The binder covers a mostly helical surface of an HPr domain-containing protein from Desulfobulbaceae bacterium A2, where nonpolar side chains lie among charged ones. The binder is a nanobody, numbered sequentially along its chain rather than by an antibody scheme. All structures and binding outcomes here are computer predictions, not measurements.

Target sequence: MREERCLTVCNARGVHCRVATCLKEIADAYPGTISLVTGDQEACCDSVLAVLGLGLERGVQVTVRAEGADVSKVLDAVSTLLAMEQDP

Starting nanobody: QVQLVESGGGVVQPGRSLRLSCAASGSTSSISSMGWYRQAPGKQRELVASIVVATGYTNYADSVKGRFTISRDNSKNTMYLQMNSLKPEDTAVYYCYADTFVEEGGIVVGTYKYWGQGTQVTVSS

Computed backbone of the complex, before any changes:
């Protein structure tokens, strides 16, 4: 099963180290794959460095791509994380 | 520094339930995720369940899906493992853990894992 969502980054400092670390924790717990896509760039969520390399700032839209079982559940978790204005 | 104290282990008959608790103290605002591992005699320690604190995202080992439920009470910094329909194969020492952010100057530079002491669960007729 493969699903995507377009999400808005709401944290005041964008997807910085703390947000990227939480995203990696979700990706590590998920038996499938999760990636972030912006323009022509794609980053696997299990890599903090790859995610930071996207340079996602507050207010930017990003596509989250998940493949595996329970894709709605994991996409809901990522949606919750990126919608947080406060650091996780 | 985070300290974890497990409780709720014991000896029960097959088919019964137990609820494990893991109380966290110290720098609890630094906890990013929590969960449970177990180790049976002669076996490797295995992940049982985990929860990502910021999102509530949970994951379970296949052997416990549908029988065990992980949850967390934010007001008490306590994590629970509800274990229903217990089987002899669930006999193990259960350890809670917490992954924590390591910060320098307000910037996350890594993570660190803390462990509890373990609590024995024995399922025997």

Each candidate makes its swaps in the incumbent, the best design so far, and is compared with it. Swaps are always in the binder.

Problem: Could D99->L with F101->P boost the binder's affinity for the target?

Solution: No, predicted binding falls sharply. In CDR3, D99 sits near the like charge of target E25, while F101 rests against target R18, T21 and C22. The candidate has no reliable modelled placement. Losing the aromatic ring and constraining the loop with proline may outweigh any relief from repulsion, but the swaps are not tested separately.

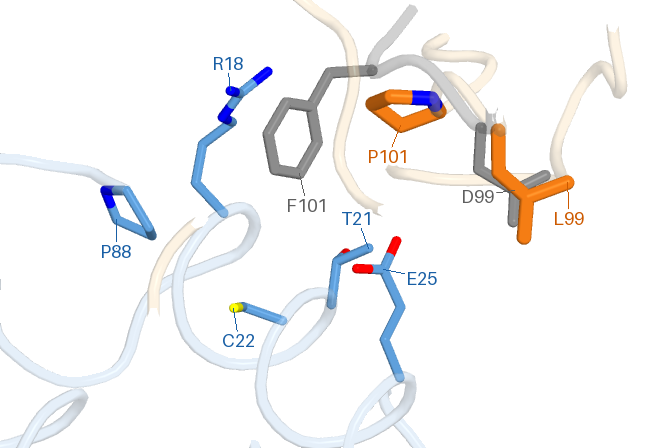
F101->P and D99->L near target R18, T21, C22 and E25, with old side chains gray, new ones orange and target residues blue. The close-ups each come from a single predicted structure, whose polar contacts are dashed; the text goes by what most predictions agree on, which may be fewer bonds.

Problem: Rate S33->P as a modification to binding.

Solution: Very harmful, by prediction. S33 in CDR1 hydrogen bonds to target E25, whereas proline, with no donor, merely leans against it. Binder A54 and T55 also lose touch with target M84 and T80, respectively. The acid seems to need a polar partner here, though proline may also distort the loop.

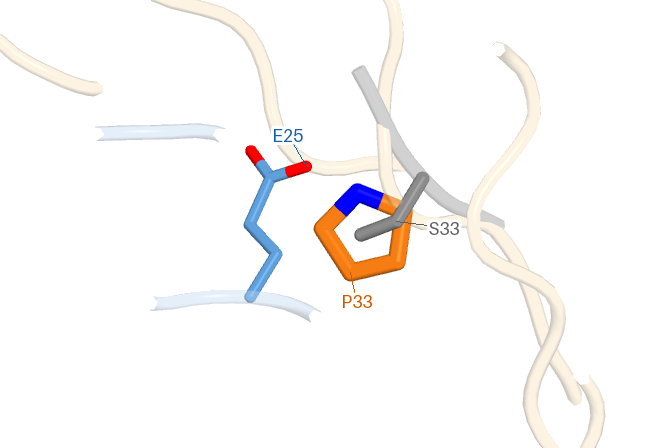
S33->P beside target E25.

Problem: Is the V108->Y, T111->Y variant worth pursuing for binding?

Solution: No, it is predicted to bind far worse. In CDR3, V108 lies against target C17 and R18, and T111 grazes target T21. With both tyrosines, no dependable binding arrangement emerges. Crowding by the large rings is plausible, but there are no new contacts to confirm it.

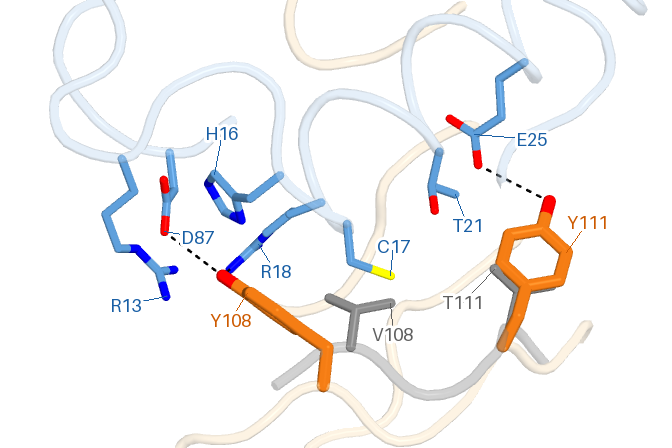
V108->Y and T111->Y near target C17, R18 and T21.

Problem: Could T55->G with Y57->K strengthen binding?

Solution: No, a large loss is expected. In CDR2, T55 meets target A77, T80 and L81, while Y57 spreads over target I26, A29, K73, V74 and A77. The candidate's position on the target is uncertain. Glycine removes a side chain and lysine brings positive charge near K73, so together they probably suit this largely nonpolar patch poorly.

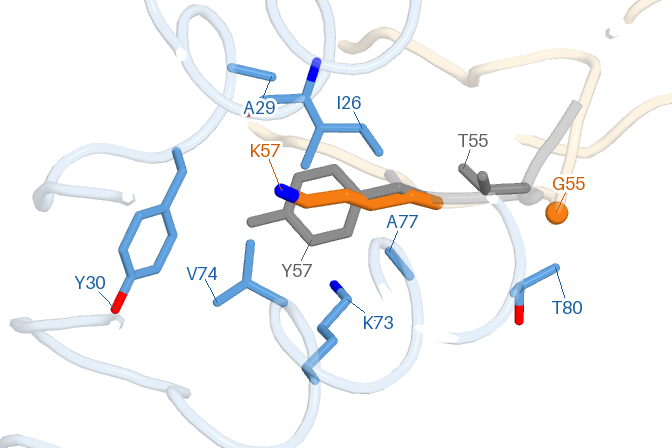
Y57->K and T55->G, laid onto the earlier design's pose, near target I26, A29, K73, V74, A77 and T80.

Problem: Rate V52->I with Y112->E as a change to binding.

Solution: Beneficial, according to the prediction, and this candidate becomes the incumbent. I52 in CDR2 touches target E25 and I26 as valine does, perhaps filling the space better. Position 112 in CDR3 has no lasting target contact either way. Binder T55 loses target T80, and binder Y57 loses target I26, so the contacts do not explain the gain.

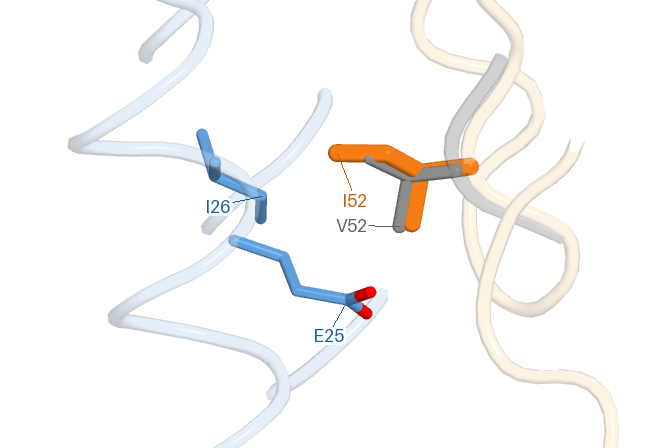
V52->I beside target E25 and I26.

Problem: Is the S29->V, V108->I variant worth pursuing?

Solution: No, its modelled binding is much weaker. Position 29 in CDR1 only brushes target R18, before and after. The incumbent's V108 contacts target C17, R18 and T21, but isoleucine keeps only R18, and binder E103 loses its salt bridge to that arginine. The longer side chain may nudge CDR3 out of place.

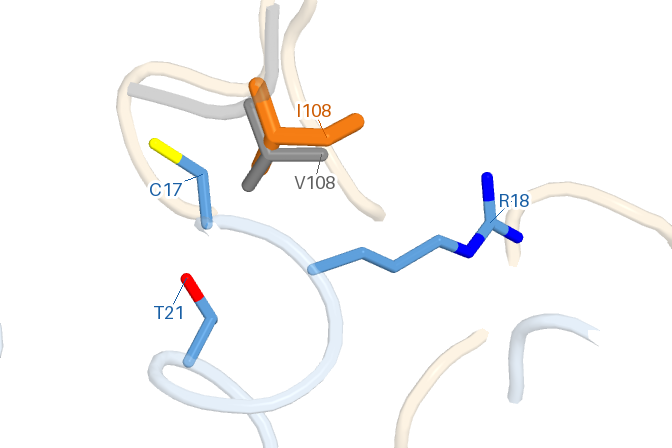
V108->I near target C17, R18 and T21.

Problem: Could T58->A with E103->Q raise affinity?

Solution: No, computed affinity drops steeply. T58 in CDR2 hydrogen bonds to target K73 through both backbone and side chain, and alanine keeps only the backbone bond. In CDR3, neutral Q103 trades the salt bridge with target R18 for a faint touch. Each swap deprives a basic residue of a polar interaction, so either could be costly.

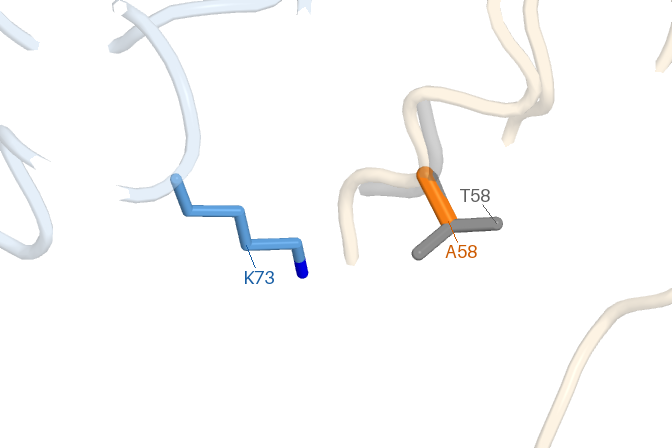
T58->A beside target K73.

Problem: Rate T55->V for its effect on binding.

Solution: Predicted to be beneficial, so the swap joins the incumbent. T55 touches target A77 and L81. Valine keeps these and adds target I26 and T80, although binder F101 loses target C22. Valine has nearly threonine's shape, with a methyl replacing the hydroxyl, which probably suits these greasy surroundings better.

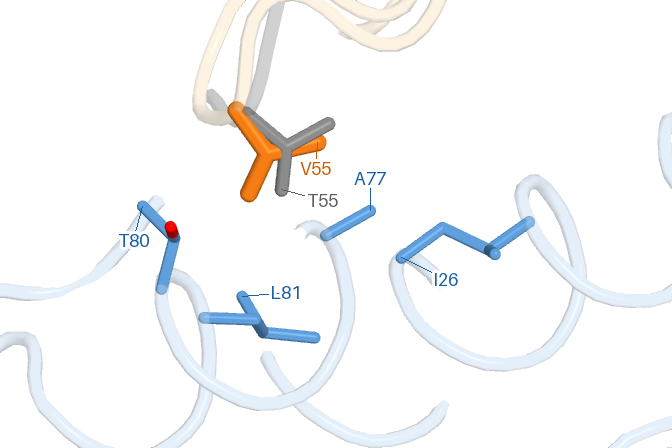
T55->V among target I26, A77, T80 and L81.

Problem: Is the S33->F, F101->Y variant worth taking further?

Solution: No, it is expected to bind worse. Phenylalanine at 33 gives up the hydrogen bond to target E25 and hardly reaches it. Y101 lies against target R18 and T21, just as F101 does. The missing bond is the likelier cause, in line with the proline result at 33.

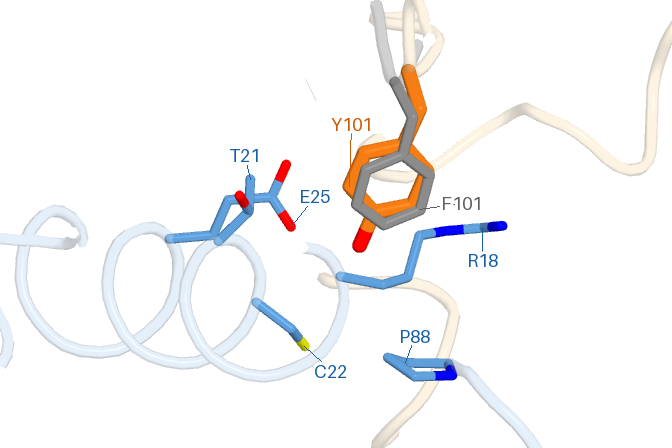
F101->Y near target R18, T21 and C22.

Problem: Could S32->N with D99->N tighten binding?

Solution: Yes, predicted binding improves, and both swaps enter the incumbent. N32 in CDR1 keeps serine's hydrogen bond to target E25 and also nestles against it. N99 replaces a repelling charge with a hydrogen bond and close contact to the same glutamate, and binder S33 now presses against it too. Surrounding the acid with neutral donors plausibly explains the gain, though the credit cannot be divided.

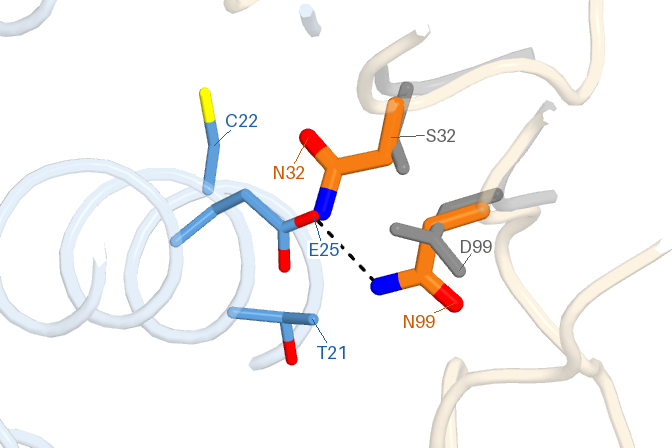
S32->N and D99->N near target T21, C22 and E25.

Problem: Rate N32->Y with Y57->W as a modification to binding.

Solution: Strongly harmful in the prediction. Y32 abandons the hydrogen bond to target E25 and settles against target T21 and C22. W57 gains target I26 but loses A29. Binder V55 loses I26, and a backbone hydrogen bond that the incumbent's S29 makes with target R18 disappears. The larger rings appear to displace useful contacts.

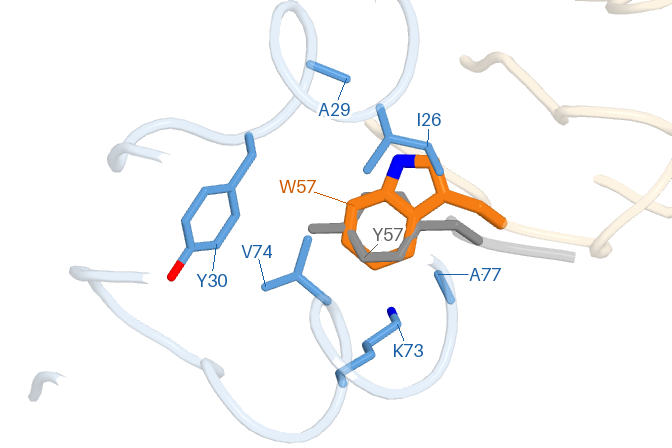
Y57->W near target I26, A29, K73, V74 and A77.

Problem: Is the Y57->W, T111->L variant worth pursuing for binding?

Solution: No, it is computed to bind far worse. L111 makes fuller contact with target T21 than threonine does. W57 keeps target K73 and V74 but exchanges A29 and A77 for Y30, while binder T58 loses its backbone bond to K73. Binder N32 and S33 also sit less closely against target E25. Both tryptophan candidates fare badly, suggesting an oversized ring, though each carries another swap.

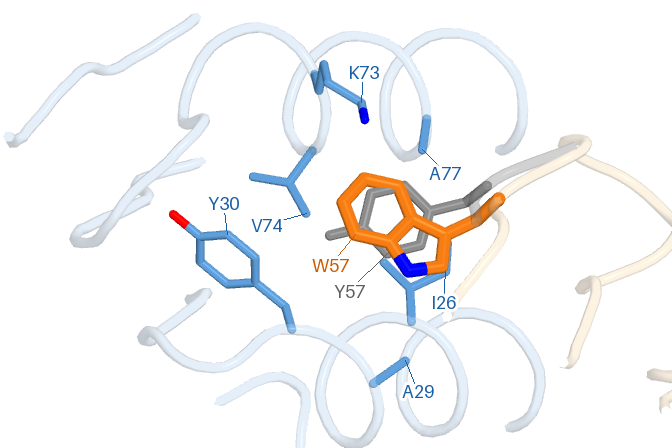
Y57->W near target A29, Y30, K73, V74 and A77.

Problem: Could N32->R with T111->S boost affinity?

Solution: No, modelled affinity is far lower. R32 replaces asparagine's hydrogen bond with a salt bridge to target E25 and extends to target T21 and C22, while S111 loses threonine's slight touch on T21. Binder S29 and N59 lose their hydrogen bonds to target R18 and A29, respectively. Accommodating the long arginine may cost more than its charge pairing earns.

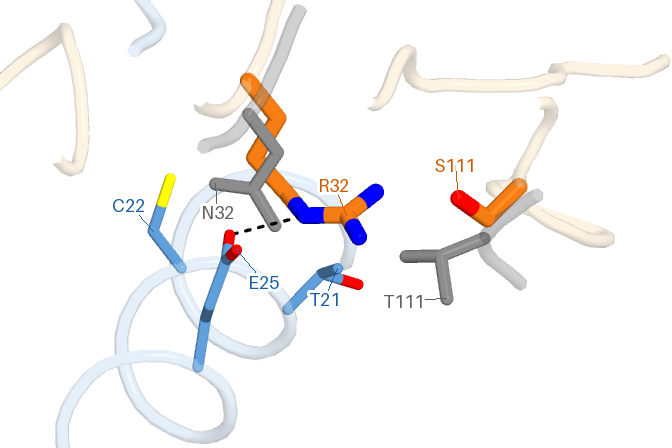
N32->R and T111->S near target T21, C22 and E25.

Problem: Rate S50->Y with V55->F as a change to binding.

Solution: Very harmful, as modelled. The binder shifts on the target. Position 50 in CDR2 goes from skimming target A29 to lying against P88. F55 keeps target I26 and A77 but trades T80 and L81 for A29 and Y30. CDR1 loses contacts with target R18 and E25, suggesting the added bulk cannot fit the incumbent's orientation.

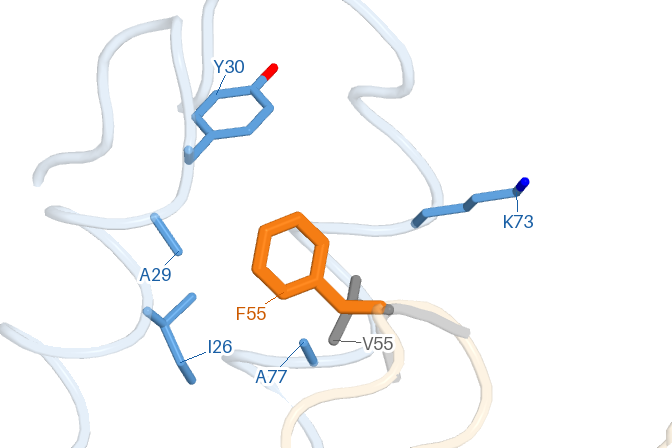
V55->F, with the old binder laid onto the new pose, near target I26, A29, Y30 and A77.

Problem: Is the S29->Y, V108->L variant worth pursuing?

Solution: No, weaker binding is predicted. Y29 lacks the backbone hydrogen bond to target R18 and only grazes it. L108 keeps target C17 and T21 but loses R18. Binder I107 also leaves C17, and binder N59 loses its bond to target A29. Valine seems the best fit at 108, although every replacement comes with a second swap.

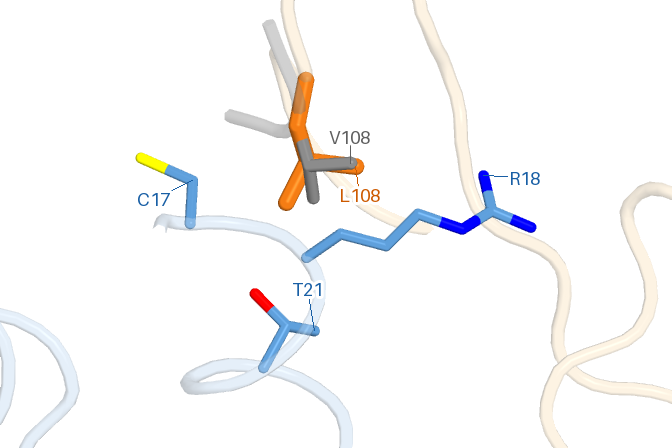
V108->L near target C17, R18 and T21.

Problem: Could S50->Y with Y57->I improve binding?

Solution: No, a large decline is predicted. Y50 sits more firmly against target A29 than serine does. I57, however, keeps only A77 of tyrosine's partners, gaining target T80 but leaving A29, K73 and V74. Binder T58 loses its side-chain bond to K73, and binder V55 loses target I26. Isoleucine probably cannot span the surface that the flat ring covers.

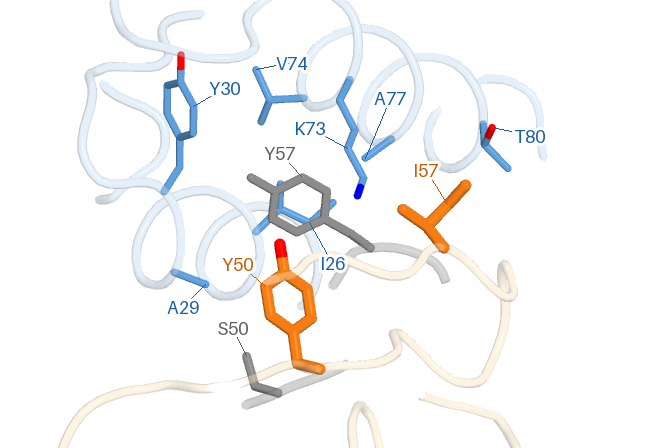
Y57->I and S50->Y near target A29, K73, V74, A77 and T80.

The best design overall carries S32->N, V52->I, T55->V, D99->N and Y112->E. It is predicted to bind far better than the starting nanobody, with a confidently modelled interface.

Final nanobody: QVQLVESGGGVVQPGRSLRLSCAASGSTSSINSMGWYRQAPGKQRELVASIIVAVGYTNYADSVKGRFTISRDNSKNTMYLQMNSLKPEDTAVYYCYANTFVEEGGIVVGTEKYWGQGTQVTVSS

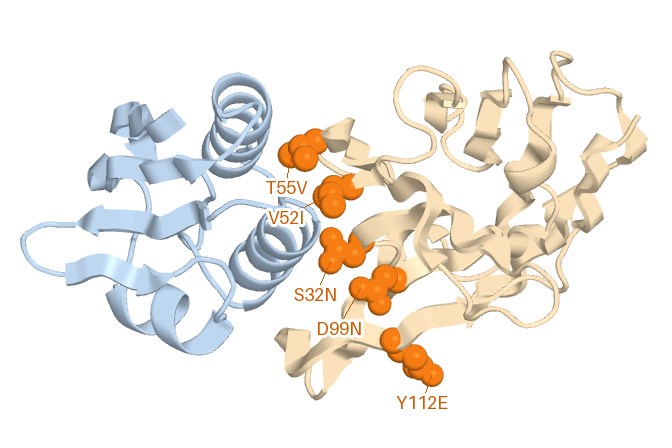
The final complex, with the target pale blue, the binder pale orange and side chains that differ from the start shown as orange spheres.

The predictions favor compact, neutral hydrogen-bond donors around target E25, supplied by binder N32, S33 and N99. On the largely nonpolar patch of target I26, A29, V74, A77 and L81, they favor aliphatic side chains at binder 52 and 55 and tyrosine at 57, with A54 alongside against target M84 and P88. Binder T58 and N59 add hydrogen bonds to target K73 and the A29 backbone.

Around target C17, R18 and T21, the favored arrangement has an aromatic ring at binder 101, an acid at 103 to pair with R18, valine at 108 beside I107, and the S29 backbone bonded to R18.

The predictions argue against a negative charge near target E25, the loss of the donor at binder 33, and the removal of polar partners for target R18 and K73. They also discourage long or bulky replacements at binder 32, 50, 55, 57 and 108, where new contacts tend to come at the expense of existing ones. Most of these preferences rest on paired swaps, and only S33->P and T55->V are tested alone.